Shaping a minibinder against 4-diphosphocytidyl-2C-methyl-D-erythritol synthase

The target is 4-diphosphocytidyl-2C-methyl-D-erythritol synthase from Nitrosopumilaceae, possibly a single domain of it. The site combines a helix, neighboring strands and several glycine-rich loops.

Target sequence: MIGLVMAGGRGSRMGGAEKLLLPRGDPSVMRVVGALRGAGLRVRAVASGSAPRTRQVLLDAGVDVLDSPGAGYPADLGLALSGIDGPALVVPGDAALMDAAMAREITGLLDRSAWTSVVSTVGFLRGAGLAPGPPAGAGLCYTGISVVGMDARGGYPERLRVVDDRRAAFNINSGRDLALLGAADDLAVDPGL

Starting minibinder, 63 residues: MTEEEKKRHVEFFRIMLGQYGKHNGNDDLSDEEIREMVKAYLEVLGIDFDADELFEEVMKLRQ

This is the structural model for those sequences.
């Protein structure tokens, strides 16, 4: 199983900042890489020219980087999946609370014949003070995490699996999310990040 | 391309729009942005699927 870290595209910026490099001094994208490596996975980051500082940080750290055209998430992930022969764990680079134990647990959701989408309940998200993601079904929201079976790389059939845990459900999209990481001032100090 | 293969591309795109919205913290993609993503998906991967057809099928699933 390969770990794919999604590290580019339209959603990679907060104003003028590349959000995957937040918190300052402990970049989210490198937390995700470290978590997947700690789970025993080879890691490939999917990066583009839309997030050039993030791409350079990954390269400088010796991460295997696949350059994508930055043509949108479906094209970028589709390209990444076409270049692998096995199952994949797909994690967004802004999943800043991901750790090795959670990543290892999520790999256990692998079904070689399914596209497993990791989802959270609306009730859990409310109780945790997290914004809901897009709906995936009645009372369920996408986390951005997928476990892709070798025979289901075209997205069919999709299986939903509930993981009500902040390590899977958290992502960086706002100053409030940075405050939850203890990094509320990071945008104010360097507006270019 | 078979009808089963077309269905797989439609489902893949639907899943990706759901997962993509999580990264943005909302689903604020315009119809034009989605259409551009459809065209890029087909072009980058060399998929012989009509872009207008794929866009229309994807938009049906978002309702």
């Amino acid at each position: 199983m390969i770990g794919l870290v999604m590290a580019g595209g339209r959603g990679s910026r907060m104003g003028g900042a590349e959000k995957l490099l937040l918190p300052r001094g402990d970049p989210s994208v490198m937390r995700v890489v470290g978590a997947l490596r700690g789970a025993g996975l080879r890691v490939r980051a999917v990066a583009s020219g839309s997030a050039p500082r993030t791409r350079q940080v990954l390269l400088d750290a010796g991460v295997d980087v696949l350059d994508s055209p930055g043509a949108g998430y479906p094209a970028d992930l589709g390209l990444a999946l076409s270049g692998i022969d096995g199952p994949a764990l797909v994690v967004p680079g802004d999943a800043a609370l991901m750790d090795a134990a959670m990543a290892r647990e999520i790999t256990g959701l692998l079904d070689r014949s399914a596209w497993t989408s990791v989802v959270s309940t609306v009730g859990f998200l409310r109780g945790a003070g997290l914004a809901p993601g897009p709906p995936a079904g009645a009372g369920l929201c996408y986390t951005g995490i997928s476990v892709v079976g070798m025979d289901a790389r075209g997205g069919y059939p999709e299986r939903l699996r509930v993981v009500d845990d902040r390590r899977a459900a958290f992502n960086i999209n706002s100053g409030r999310d940075l405050a939850l990481l203890g990094a509320a001032d990071d945008l104010a100090v360097d507006p270019g990040l | 391309m078979t009808e089963e293969e077309k269905k797989r591309h439609v489902e893949f795109f639907r899943i990706m729009l759901g997962q993509y919205g999580k990264h943005n913290g909302n689903d604020d993609l315009s119809d034009e942005e989605i259409r551009e993503m459809v065209k890029a998906y087909l072009e980058v991967l060399g998929i012989d699927f009509d872009a207008d057809e794929l866009f229309e099928e994807v938009m049906k699933l978002r309702q």

The target's helix presents Y73, P74, A75 and L77, its strands supply W115, Y142 and E158, and its loops include the stretches around G9 and G154. The binder faces this surface with its first two helices. All structures here are computed, and every effect on binding is estimated from those models rather than measured. Each step mutates the working design, meaning the best one so far.

Step 1, H23F/N24E in the first helix, is predicted to be harmless but brings no gain. Position 23 gives up a backbone hydrogen bond to the target's K19, and its new ring lies against M6, Y73, P92 and G144. Glutamate 24 adds hydrogen bonds to the target backbone at R10, G11 and Y73. The binder's Q19 and K22 lose hydrogen bonds, which may cancel the benefit. Neither mutation is kept.

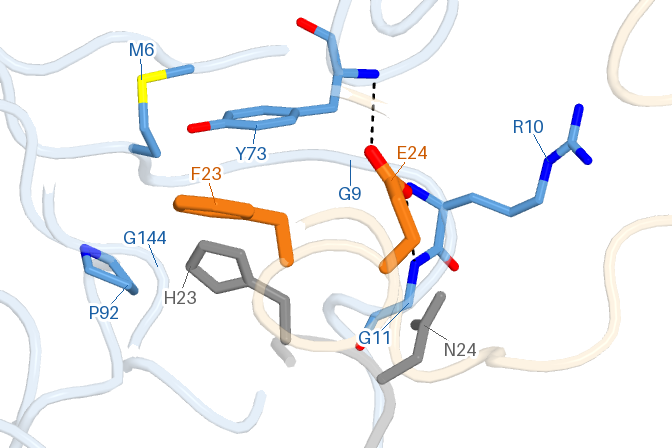
H23F/N24E near target M6, R10, G11 and Y73, with old side chains gray, new ones orange and target residues blue. The close-ups each come from a single predicted structure, whose polar contacts are dashed; the text follows the consensus of the predictions, so the two can differ.

Step 2, M16W/Y41W, gives a far poorer predicted binder and is discarded. In the first helix, M16 reaches the target's Y73, P74, L77 and W115, whereas tryptophan retains only Y73 and P74. In the second helix, either ring at 41 meets target P74 and A75. A poor fit for the rigid indole at 16 is plausible, though the paired change leaves the blame uncertain.

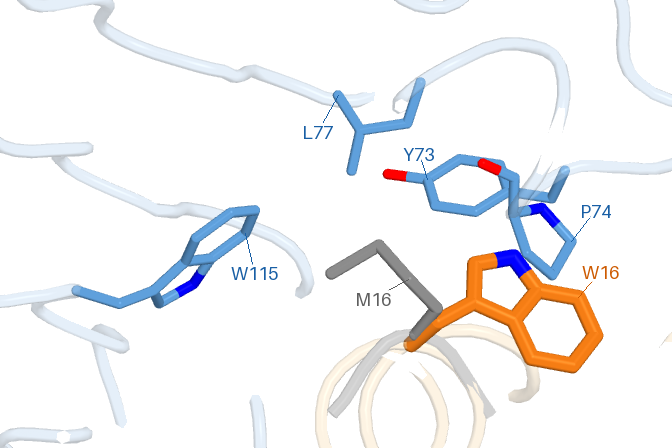
M16W beside target Y73, P74, L77 and W115.

Step 3, F12M in the first helix, is predicted to be helpful. Phenylalanine touches the target's P74, G78, W115 and G154, and of these methionine keeps just W115. Meanwhile binder R8 gains contact with target G154, and binder V44 with target L79. The slimmer, flexible chain may let the helices settle better, even though it touches less itself. M12 joins the working design.

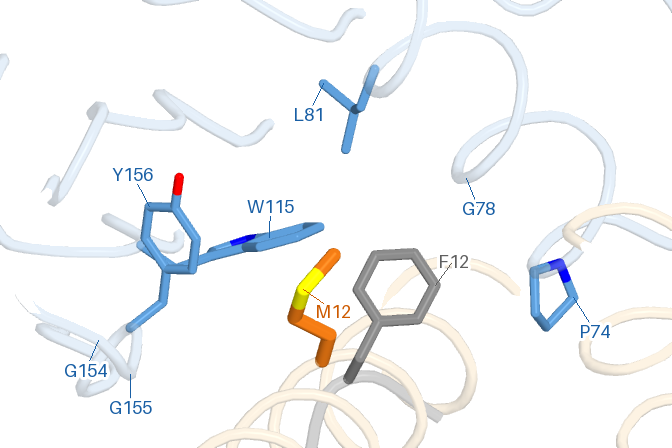
F12M among target P74, G78, W115 and G154.

Step 4, M16Y/K22R/V44T, is predicted to be very harmful. Tyrosine at 16 loses the target's Y73, and the more polar threonine at 44, in the second helix, loses target L79. Arginine at 22 still makes hydrogen bonds, now to target A131, A169 and N171. A ring at 16 again accompanies a large setback, but any of the mutations could contribute, and all are dropped.

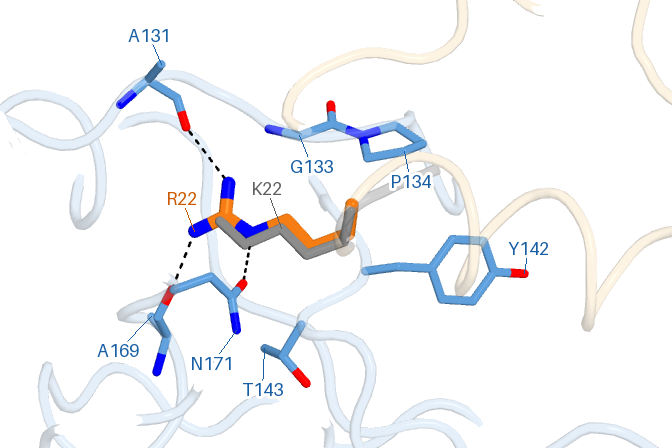
K22R with target A131, Y142, A169 and N171.

Step 5, G18A/H23Y/S30D, yields a better predicted binder. Alanine, which generally favors a helix more than glycine does, sets a methyl group against the target's Y142. Tyrosine 23 trades histidine's hydrogen bond to target D94 for one to the backbone of G8, and nestles among G11, S12, K19, P92 and D94. Position 30, in a binder loop, has no lasting contact with the target. The mutations carry forward together, with their separate contributions unknown.

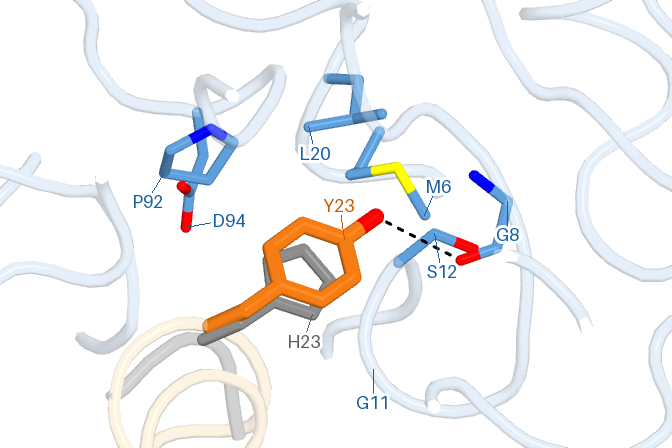
H23Y amid target G8, G11, S12, P92 and D94.

Step 6, K22L/Y23F/V44T, is predicted to be harmful and is not adopted. Leucine rests against the target's P134, Y142, T143 and G144, but lysine's hydrogen bonds to A169, N171 and N173 disappear. Phenylalanine 23, lacking a hydroxyl, loses the bond to target G8, and threonine 44 exchanges target A75 for P69. The lost polar contacts may matter, but this step cannot say which.

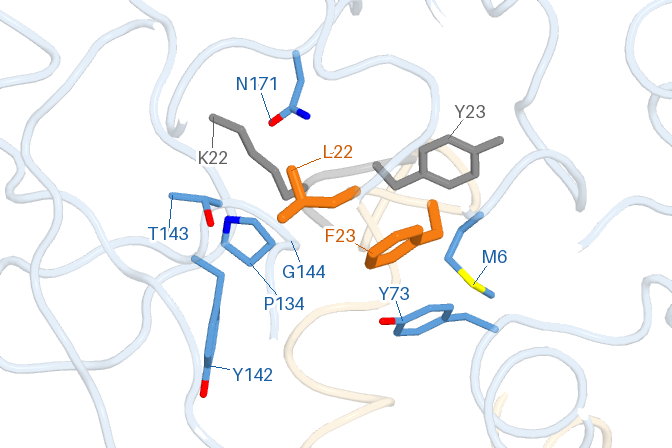
K22L/Y23F near target M6, Y73, P134 and Y142.

Step 7, E11S/Y20S/K22L, produces a better predicted binder and becomes the working design. Serine 11 forms a hydrogen bond to the backbone of the target's Y156, while serine 20 largely withdraws from target Y73. Leucine 22 again gives up hydrogen bonds and lies against target P134, Y142 and T143. The whole binder shifts, and its R8 now bonds to the backbone of target A152. Smaller side chains may permit this new seating. Evidently L22 can belong to an improved design, which turns suspicion in step 6 toward its companions.

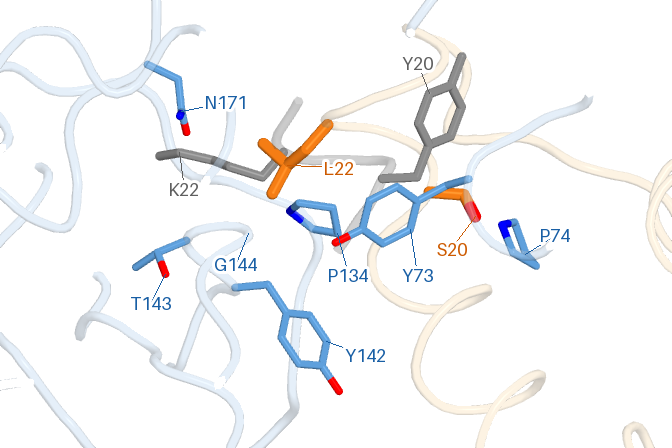
Y20S/K22L alongside target Y73, P134, Y142 and T143.

Step 8, F13W/N24R/L45F, makes a much poorer predicted binder. Asparagine 24 donates a hydrogen bond to the backbone of the target's Y73, whereas arginine only grazes the region around target R13 and K19, where like charges may repel it. Tryptophan 13 finds no partner beyond target P74, and phenylalanine 45, in the second helix, keeps target G78 but loses L79. The added bulk seems to buy nothing, and the set is rejected.

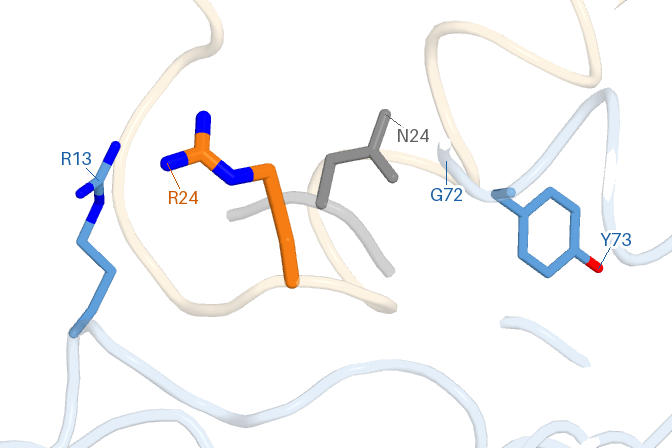
N24R with target R13, G72 and Y73.

Step 9, E4L near the start of the first helix, is predicted to be neutral. Both side chains touch the target's G154, suggesting that this peripheral contact depends little on charge. The working design stays as it is.

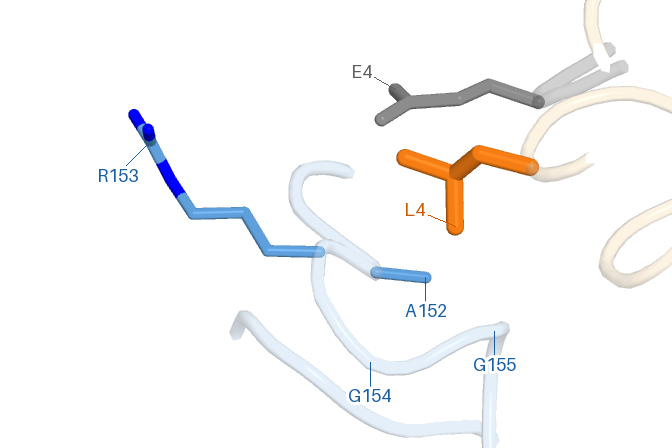
E4L beside target A152, R153, G154 and G155.

Step 10, R8M, gives neither a better nor a poorer predicted binder. Arginine hydrogen-bonds to the target's Y156 and the backbone of A152, and methionine replaces those bonds with packing against the same residues. One kind of contact apparently compensates for the other. R8 remains.

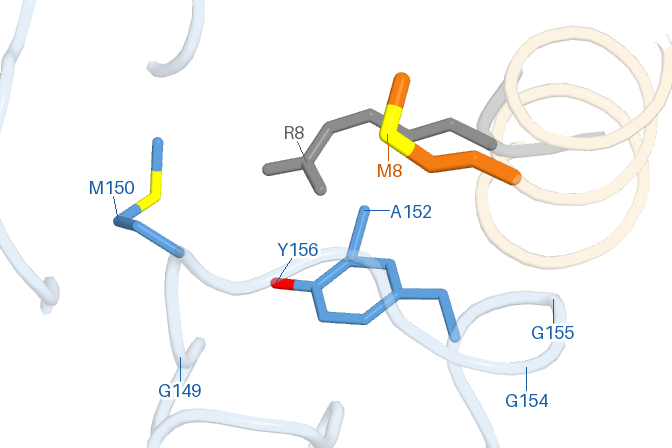
R8M near target A152, G154 and Y156.

Step 11, E4A/L29P, is predicted to be helpful, and both mutations are kept. Alanine 4 scarcely reaches the target's G154, and loop position 29 makes no regular contact before or after. Binder S20 gains target Y73, but other contacts fade, so the interface offers no clear explanation. Proline might help by restricting the loop between the binder's helices.

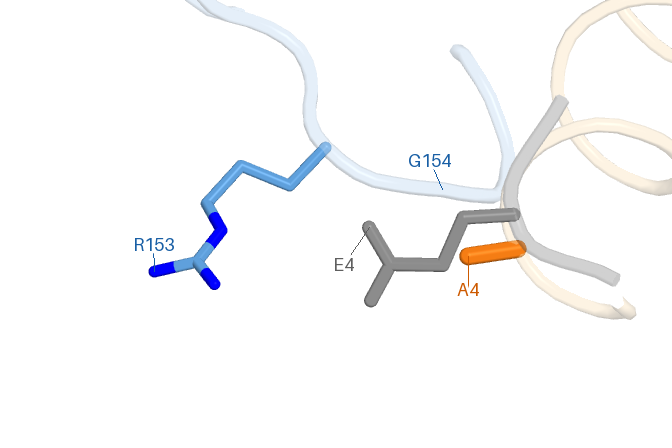
E4A next to target R153 and G154.

Step 12, S11E/L22F/Y23F, results in a poorer predicted binder and is set aside. Glutamate 11 preserves serine's contacts, and phenylalanine 22 spreads further over the target, adding G133, Y142, G144 and N171. The visible loss is at 23. By now the tyrosine hydrogen-bonds to the target's D76 and the backbone of G9, and phenylalanine does neither. The missing hydroxyl is a likely cause, although it is not tested alone.

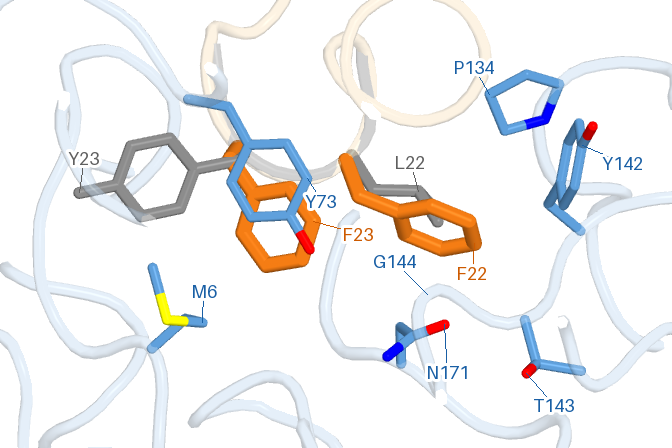
L22F/Y23F among target M6, Y73, P134 and Y142.

Step 13, L22E, is predicted to be harmless, without improving matters. Leucine's packing against the target's P134 and T143 gives way to a contact with N173. Position 22 seems able to find different partners for nonpolar and charged side chains. The working design retains leucine.

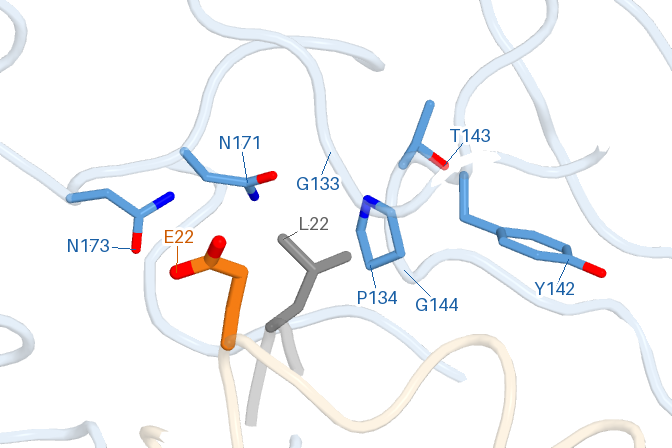
L22E with target P134, T143 and N173.

Step 14, Q19M in the first helix, leaves an about equally good predicted binder. Glutamine's hydrogen bond to the target's S117 goes, while methionine keeps Y142 and adds Y73 and G144. Elsewhere, binder D27 forms a salt bridge with target R13. These gains may simply balance the lost bond, and Q19 stays.

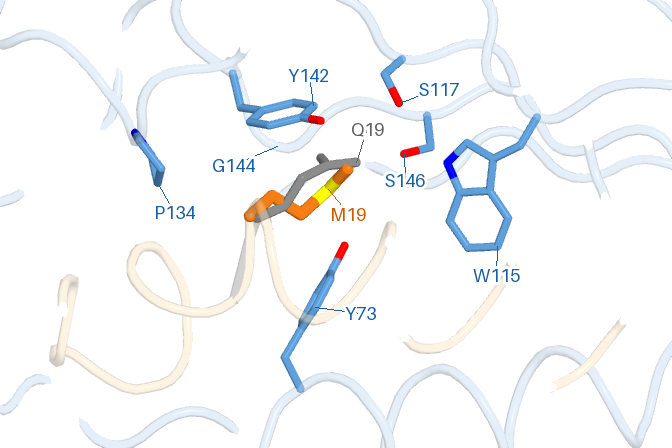
Q19M amid target Y73, S117, Y142 and G144.

Step 15, Y41L in the second helix, is predicted to be harmful. Leucine still meets the target's P74 and A75, but the first helix suffers: its R8, S11 and M12 lose contacts with target A152, G155 and W115, respectively. Tyrosine's flat ring, a good partner for proline, may help set the angle of the whole binder. It is retained.

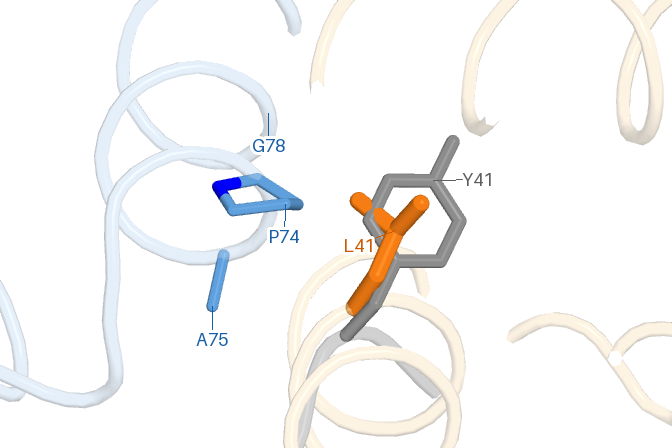
Y41L against target P74, A75 and G78.

Step 16, M16D, gives a poorer predicted binder and is not kept. The shorter aspartate touches the target's Y73, P74 and W115 but no longer reaches L77, and binder Q19 loses its bond to target S117. Placing a carboxylate in this nonpolar patch probably costs it favorable contact with water while offering little in return.

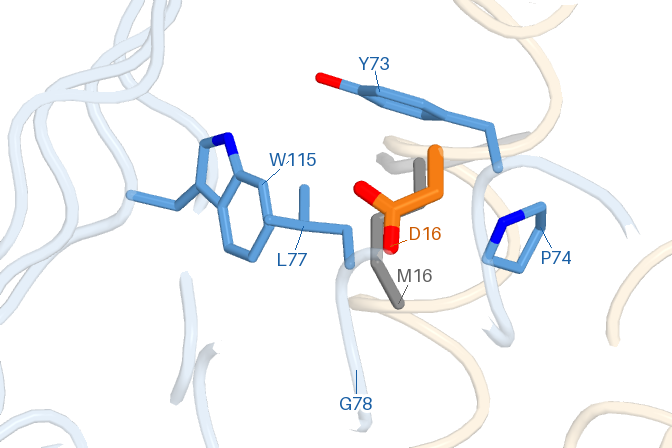
M16D surrounded by target Y73, P74, L77 and W115.

Step 17, K7R/R8V, is predicted to make little difference. Where lysine 7 only brushes the target, arginine hydrogen-bonds to the backbone of G154. Valine 8 loses the bond to target A152 but touches G154 and Y156. In effect a hydrogen bond moves along the same target loop, and the working design is unchanged.

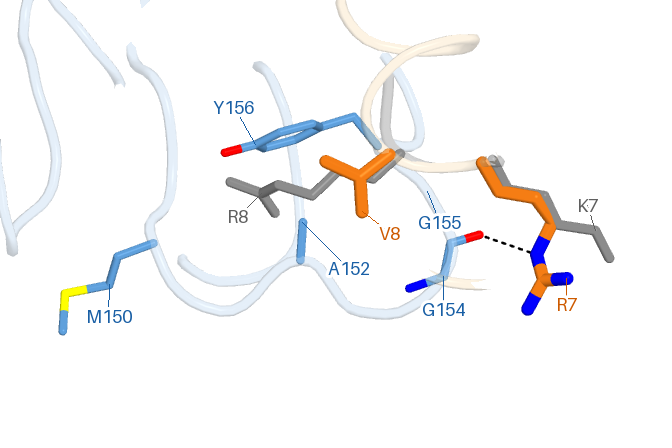
K7R/R8V beside target A152, G154 and Y156.

The best design overall is the one from step 11, a far better predicted binder than the start. It carries E4A/E11S/F12M/G18A/Y20S/K22L/H23Y/L29P/S30D.

Its sequence: MTEAEKKRHVSMFRIMLAQSGLYNGNDDPDDEEIREMVKAYLEVLGIDFDADELFEEVMKLRQ

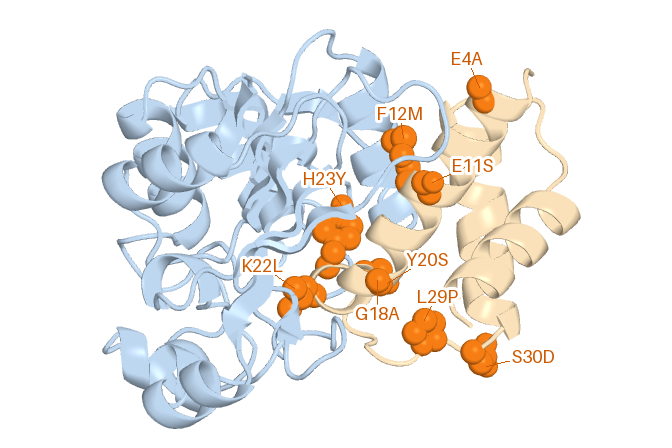
The final complex, with the target pale blue, the binder pale orange and side chains that differ from the start as orange spheres.

For this target, the predictions favor a first helix with flexible, nonpolar side chains at its center: methionine at 12 against the target's W115, and methionine at 16 across Y73, P74, L77 and W115. They favor tyrosine at 23, whose ring packs while its hydroxyl can bond to target G9 and D76. On the second helix, they favor tyrosine at 41 over target P74 and A75, supported by the binder's aliphatic V44 and L45.

Around this core, the best model has a salt bridge from binder R14 to target E158 and a hydrogen bond from binder N24 to the backbone of target Y73. Small residues at binder positions 11, 18 and 20 and proline at 29 accompany improvements, though only in combinations. Positions 4, 7, 8, 19 and 22 accept some variety.

The clearest things to avoid are aspartate at 16, leucine at 41 and a return to phenylalanine at 12. With less certainty, since the mutations come in groups, the predictions also disfavor aromatic rings at 16, removing the hydroxyl at 23, threonine at 44, arginine at 24 and larger side chains at 13, 41 and 45.